# Substitutions in a minibinder against a gammaproteobacterial sulfurase

The binder covers a surface of this gammaproteobacterial sulfurase built largely from loops, with contributions from helices and strands. It is rich in arginine and histidine, with a few nonpolar side chains among them.

Target sequence: MNAQARLFNRYLKNLQPGQLEWIGLRPGRKEPMRIVEQATAIEGLGFEGDHRSQKTPGSARQITLISQEYIQLIEQLIQKPIQPEMLRRNLVLSGINLHALRHQKFQIGDAIFEATAQCHPCGRMEKVLGENGVAAMLGHGGLCAKILQSGKIKLSDPVIKLSGE

Starting minibinder, 85 residues: GLSEEQREAIRAAQEVLMEAMFGIDDELDEDEFIAALMKFFQTGKHRAVKDALGLSDEQMSRAFRIALRTDYNLTPEQIEAILAQ

Structure prediction before any mutation:
Amino acid sequence: MNAQARLFNRYLKNLQPGQLEWIGLRPGRKEPMRIVEQATAIEGLGFEGDHRSQKTPGSARQITLISQEYIQLIEQLIQKPIQPEMLRRNLVLSGINLHALRHQKFQIGDAIFEATAQCHPCGRMEKVLGENGVAAMLGHGGLCAKILQSGKIKLSDPVIKLSGE
Amino acid sequence: GLSEEQREAIRAAQEVLMEAMFGIDDELDEDEFIAALMKFFQTGKHRAVKDALGLSDEQMSRAFRIALRTDYNLTPEQIEAILAQ
């Protein structure tokens, strides 16, 4: 557990569950996302059907996620609607502060994840979102995570932060 | 704790890494991502920051190790490969 997590651990014990709002799979880079209602998380790899799941096990970047609240903030900053597939993250969560999940374990459906690095907005987002898109996403690009336990997840599943032990 | 000088070095390392991330596709697999970071370090932009702050190579390398580990969750082996550039 990193120093930030230890400092705030007592304040995070009773975090209210979030909700899984949206699931997208990326069959290949630059290929359109497949929007699905359920997915299978594969321990150490990623989501079945996502291009990252075909890589060497153990990456800190097996899946990516963002919050509905971050999307709404970015929309306000750029004054344009955003469809989740434009951002190419796998999951959209709601009702939970992503900073509270960073470096924490969390459960969705039958799968357990550990949030890792922040997702950076690369220069591609300026083309996708338009002028100021990268700037609007700074600090709000979402999180990467790894899968600690395989399992199925589906829309509306609660997102539950597990204790830091 | 960290001295003020080390905190300044860490902030500078974070800014250099943010510049690198702007140019690196966020969908690269892990090996490609590490290779892209190595290529960025080959440009020498990180050394210009060290010189501007008046820091030793050791101080700046320590700052990058901290930033790469904490902000990007890289392993020690990956970090040393990047810093060897």

All structures here are computed, and every effect on binding is a prediction drawn from them rather than a measurement.

At the start, binder M21 and F22 in helix 1 rest against target H120 and V134. An acidic stretch of the binder, running through a loop into helix 2, pairs with target R29, K55, R61, R88, R89 and R124. Helix 4 adds backbone hydrogen bonds to target R102 and R61.

## T70E

T70E, in helix 4, is strongly disfavored by the calculation. The threonine makes a backbone hydrogen bond to target R102, but the glutamate candidate cannot be placed reliably on the target, so there are no new contacts to interpret. The starting design remains the running best.

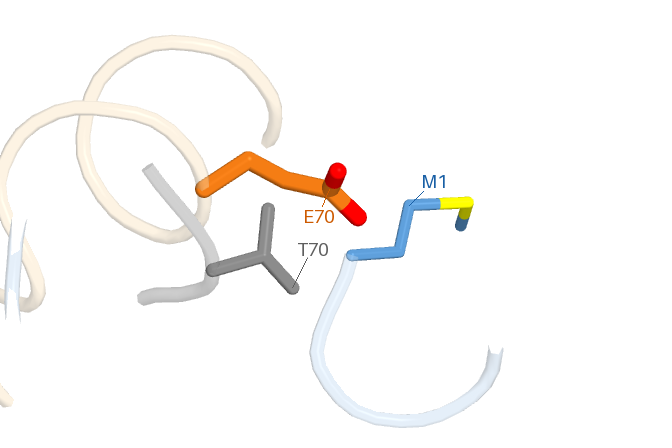
Binder T70E with target M1, showing the old side chain in gray, the new one in orange and the target in blue. In every panel, a dashed line is a polar contact in that particular model; some don't hold up in repeat predictions, and the text doesn't count them.

## D71N

D71N is predicted to impair binding and is dropped. The helix 4 aspartate makes a backbone hydrogen bond to target R102, whereas asparagine only grazes target R102 and A117. The negative charge may help hold this segment near the arginine.

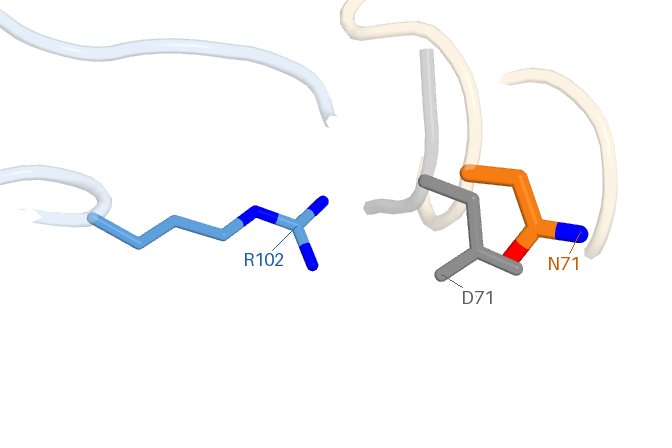
Binder D71N with target R102.

## E30A and N73S

The calculation disfavors E30A with N73S, and neither is kept. In helix 2, A30 still touches target S59 but loses the glutamate's hydrogen bond to it and the salt bridge to target R61. After helix 4, S73 lies against target T116 as the asparagine does.

Binder D71 gains a salt bridge to target R102, while binder Y72 loses its backbone bond to R61. A looser hold on R61 is a plausible cost, though the substitutions are not separated.

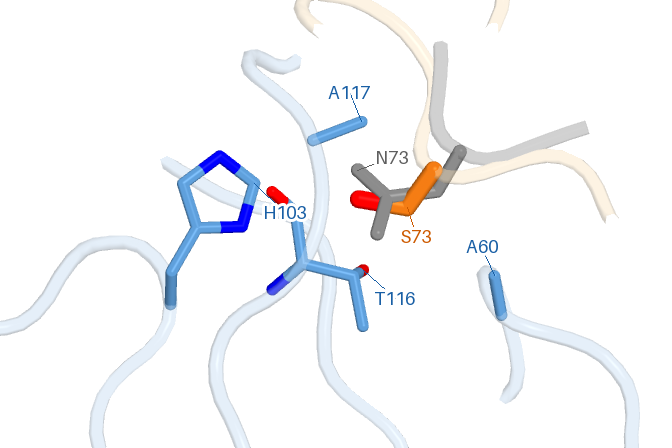
Binder N73S with target A60, H103, T116 and A117.

## N73A

N73A is predicted to improve binding and becomes the running best. Alanine retains the contact with target T116 and adds target A117, while binder D71 trades its backbone bond to target R102 for a salt bridge. A methyl group may settle against this strand more easily than a polar amide.

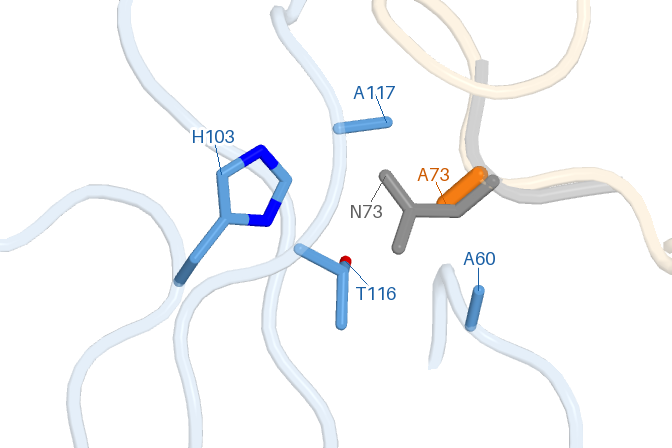
Binder N73A with target A60, H103, T116 and A117.

## M18Q and T70E

M18Q with T70E is favored by the calculation, and both are carried forward. In helix 1, Q18 leans on target L138 as methionine does. The backbone hydrogen bond from binder position 70 moves from target R102 to H103.

These modest changes do not explain the gain. T70E alone fares badly in the starting design, so its effect seems to depend on context, which now includes binder Q18 and A73. Neither new substitution can be credited separately.

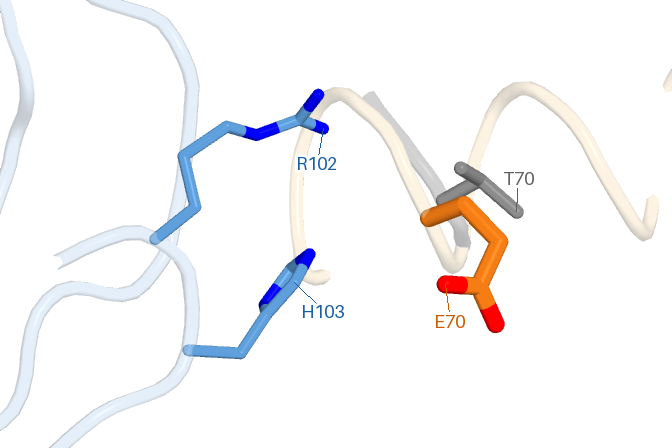
Binder T70E with target R102 and H103.

## M21S and F22H

Together, M21S and F22H are predicted to impair binding, leaving the running best unchanged. Binder M21 lies against target H120, but serine only brushes H120 and neighboring C122. Binder H22 keeps the main-chain hydrogen bond to target G123 while losing phenylalanine's contacts with target V134 and L138.

Binder I24 and D26 also lose their hold on H120, which binder Q18 and Y72 now touch. Less nonpolar bulk on helix 1 may let this region reseat.

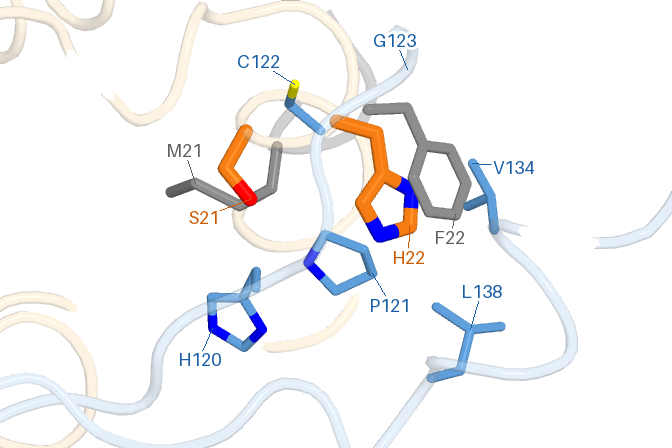
Binder M21S and F22H with target H120, P121, C122, G123, V134 and L138.

## F22H

F22H alone leaves predicted binding about the same and is not adopted. Histidine preserves the main-chain bond to target G123 and the contact with target V134, giving up only target L138. That points to M21S, alone or in combination, as the likely source of the previous candidate's loss.

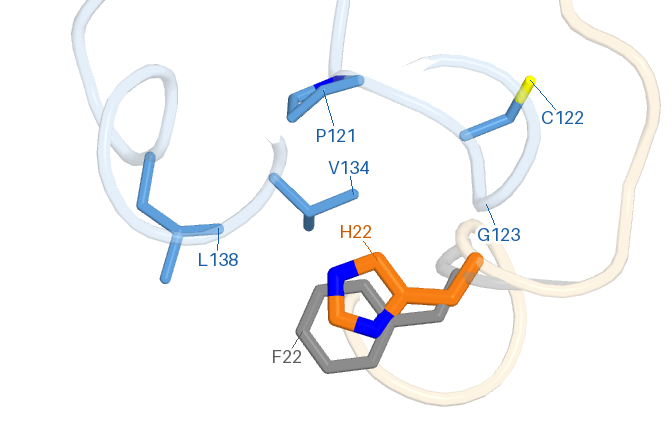
Binder F22H with target P121, C122, G123, V134 and L138.

## M21L and L74K

The calculation strongly disfavors M21L with L74K, and the pair is discarded. Unlike methionine, L21 finds no lasting contact with target H120 or any other target residue. Binder D26 also slips off H120, though it gains a backbone bond to target R61, and binder Q18 and F22 leave target L138.

Binder loop position 74 only skims target R61 with either side chain. Branched leucine may fit poorly against H120, or lysine may be unwelcome near an arginine; this candidate cannot distinguish the two.

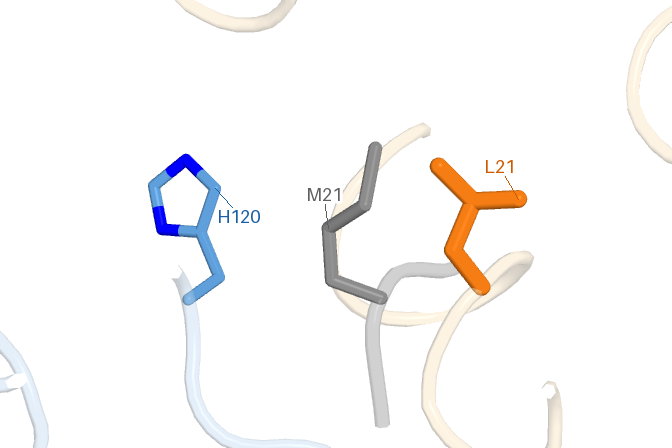
Binder M21L with target H120.

## M21Q

M21Q is predicted to impair binding, so methionine stays. Glutamine is similar in length and still reaches target H120, yet binder I24 loses its backbone bond to that histidine and binder D26 no longer rests on it. Binder Q18 also leaves target L138. Methionine's flexible, nonpolar chain may seat H120 in a way that suits the adjoining binder loop.

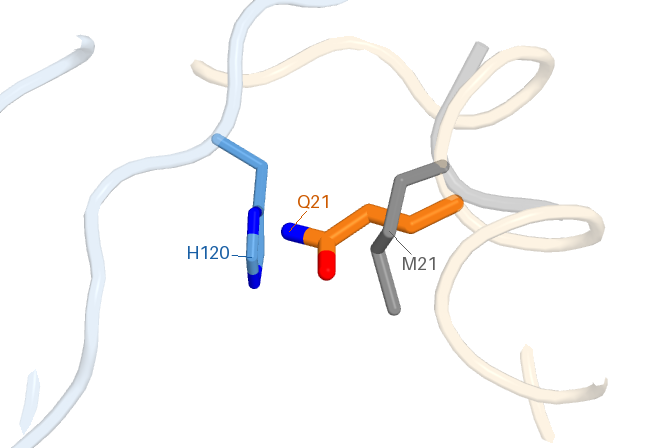
Binder M21Q with target H120.

## D25Q

D25Q, in the acidic loop, is predicted to impair binding severely and is dropped. Aspartate forms a salt bridge with target R124, while neutral glutamine has no consistent partner. Helix 1 suffers too: binder M21 parts from target H120, and binder Q18 and F22 from target L138. The charge pair probably helps position the helix as well as the loop.

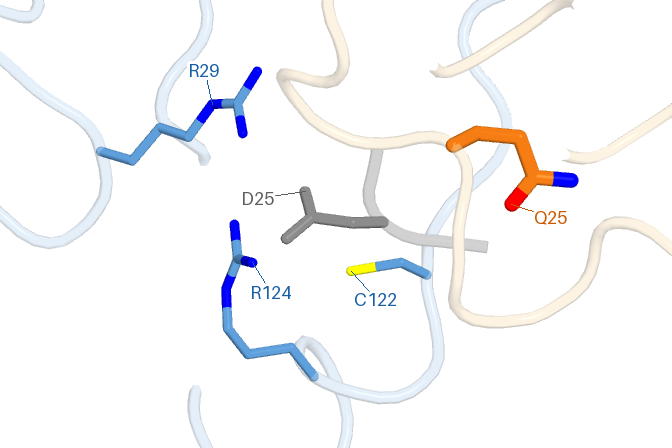
Binder D25Q with target R29, C122 and R124.

## Q18I

Q18I is heavily disfavored by the calculation, and glutamine is retained. Isoleucine gives up the contact with target L138 and only just reaches target H120. Binder M21, I24 and D26 lose their interactions with H120, while binder F22 and Y72 move against it. Methionine and glutamine are both unbranched near the backbone, so isoleucine's branching may disturb how helix 1 sits.

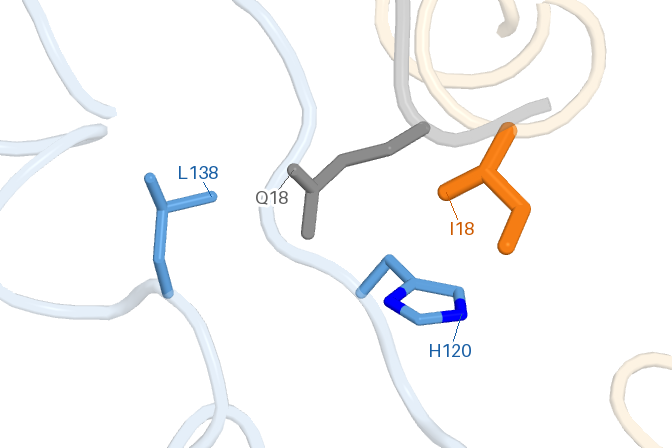
Binder Q18I with target H120 and L138.

## E70P

The calculation disfavors E70P, so the running best stands. Binder E70 makes a backbone hydrogen bond to target H103, and proline bonds to target R102 as well. Farther away, however, binder D26 loses its backbone bond to target R52, and binder E30 exchanges its salt bridge with target R61 for a hydrogen bond to the backbone of target A60. Proline's constraint on helix 4 may shift the binder enough to outweigh the local gain.

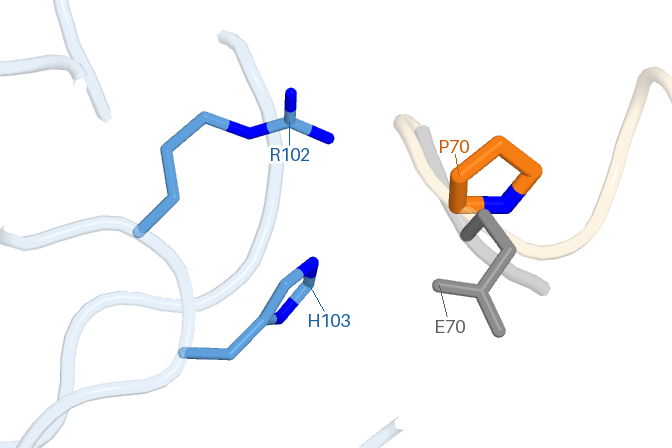
Binder E70P with target R102 and H103.

## F22I

F22I is predicted to improve binding and joins the running best. Isoleucine keeps the main-chain bond to target G123 and the contact with target V134, although neither it nor binder Q18 now touches target L138. Binder M21 gains a backbone hydrogen bond to target H120. A compact aliphatic group may let the end of helix 1 settle closer than either the phenylalanine or histidine ring allows.

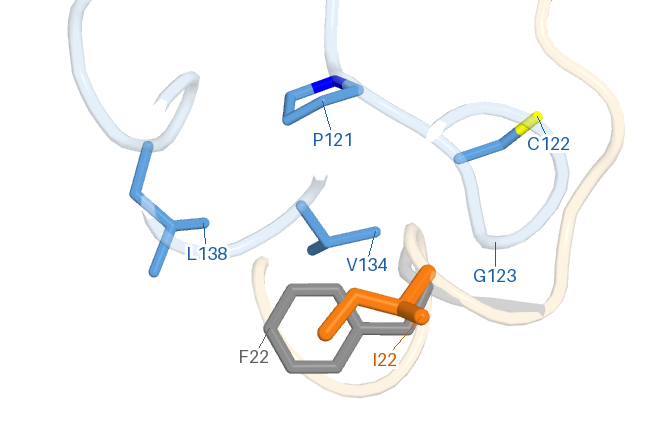
Binder F22I with target P121, C122, G123, V134 and L138.

## F40Y

With F40Y, predicted binding is essentially unchanged, and the substitution is not kept. Neither ring at this helix 2 position makes a persistent contact with the target, so the added hydroxyl presumably has nothing there to engage.

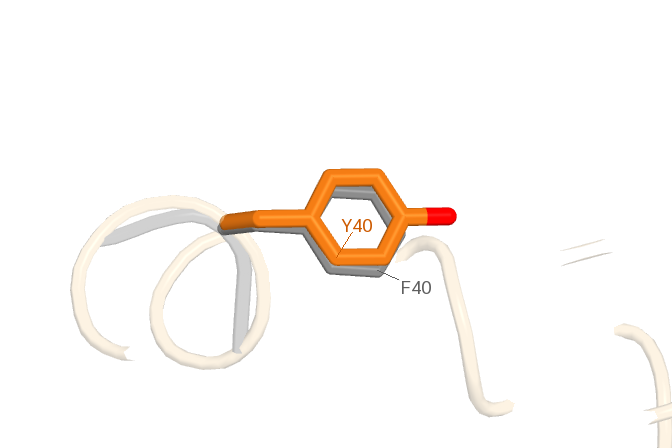
Binder F40Y, with no target residue near enough to draw.

## E32D and A73L

E32D with A73L is disfavored by the calculation, and neither is adopted. Shortening the helix 2 glutamate removes its salt bridge to target R29. Binder L73 keeps alanine's contacts with target T116 and A117 and adds target H103.

Nearby, binder D71 loses its packing and main-chain bond with target Q118, and its salt bridge to target R102 reverts to a backbone bond. The short acid, the bulky leucine or both could be responsible.

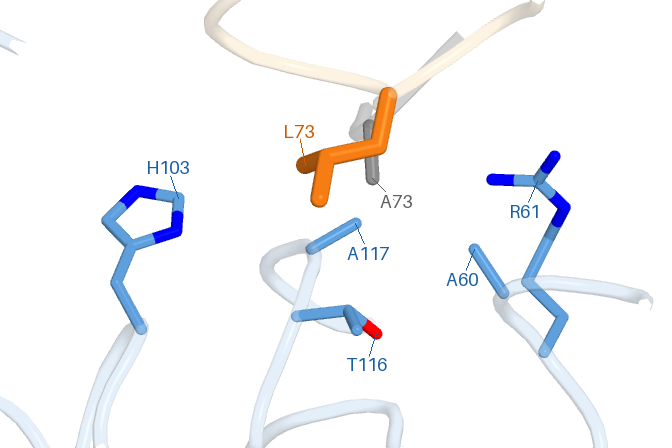
Binder A73L with target A60, R61, H103, T116 and A117.

## M18Q, F22I, T70E and N73A together

The best design overall carries these four substitutions. The calculation strongly favors it over the start, and its interface is modeled with confidence.

Final sequence: GLSEEQREAIRAAQEVLQEAMIGIDDELDEDEFIAALMKFFQTGKHRAVKDALGLSDEQMSRAFRIALREDYALTPEQIEAILAQ

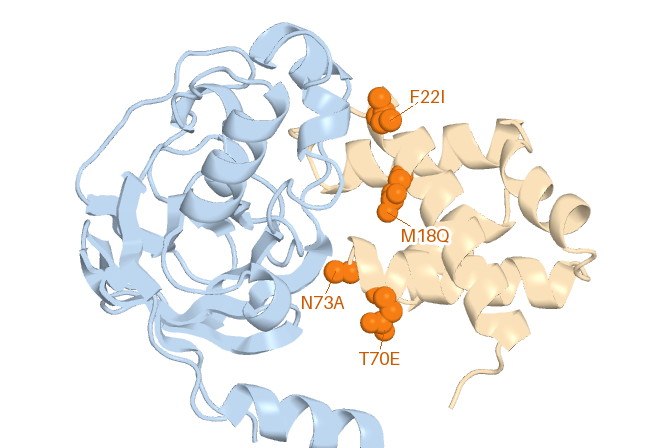
The final complex, with the target in pale blue, the binder in pale orange and the side chains that differ from the start as orange spheres.

## What this target wants from a binder

The predictions favor an acidic binder segment spread across the target's basic surface. Binder D26 pairs with target R89 and R124, and binder E27, D29, E30 and E32 pair with target R88, K55, R61 and R29 respectively. The most direct evidence for charge comes from binder D25, facing target R124, and binder D71, facing target R102. A neutral amide is disfavored at either, strongly so at position 25.

Around target H120, the calculation prefers methionine at binder position 21, with binder I24 and D26 holding the same histidine. Compact, nonpolar isoleucine suits binder position 22 against target V134, and glutamine is much preferred to isoleucine at binder position 18. Against target T116 and A117, alanine is favored at binder position 73.

The predictions argue against neutralizing the interface acids, replacing binder M21 or putting proline at binder position 70, where even glutamate appears to depend on context. Shortening binder E32 and enlarging binder A73 are suspect, though tested only together. An added local contact is no reason to keep a substitution if the salt bridges or the arrangement around target H120 give way.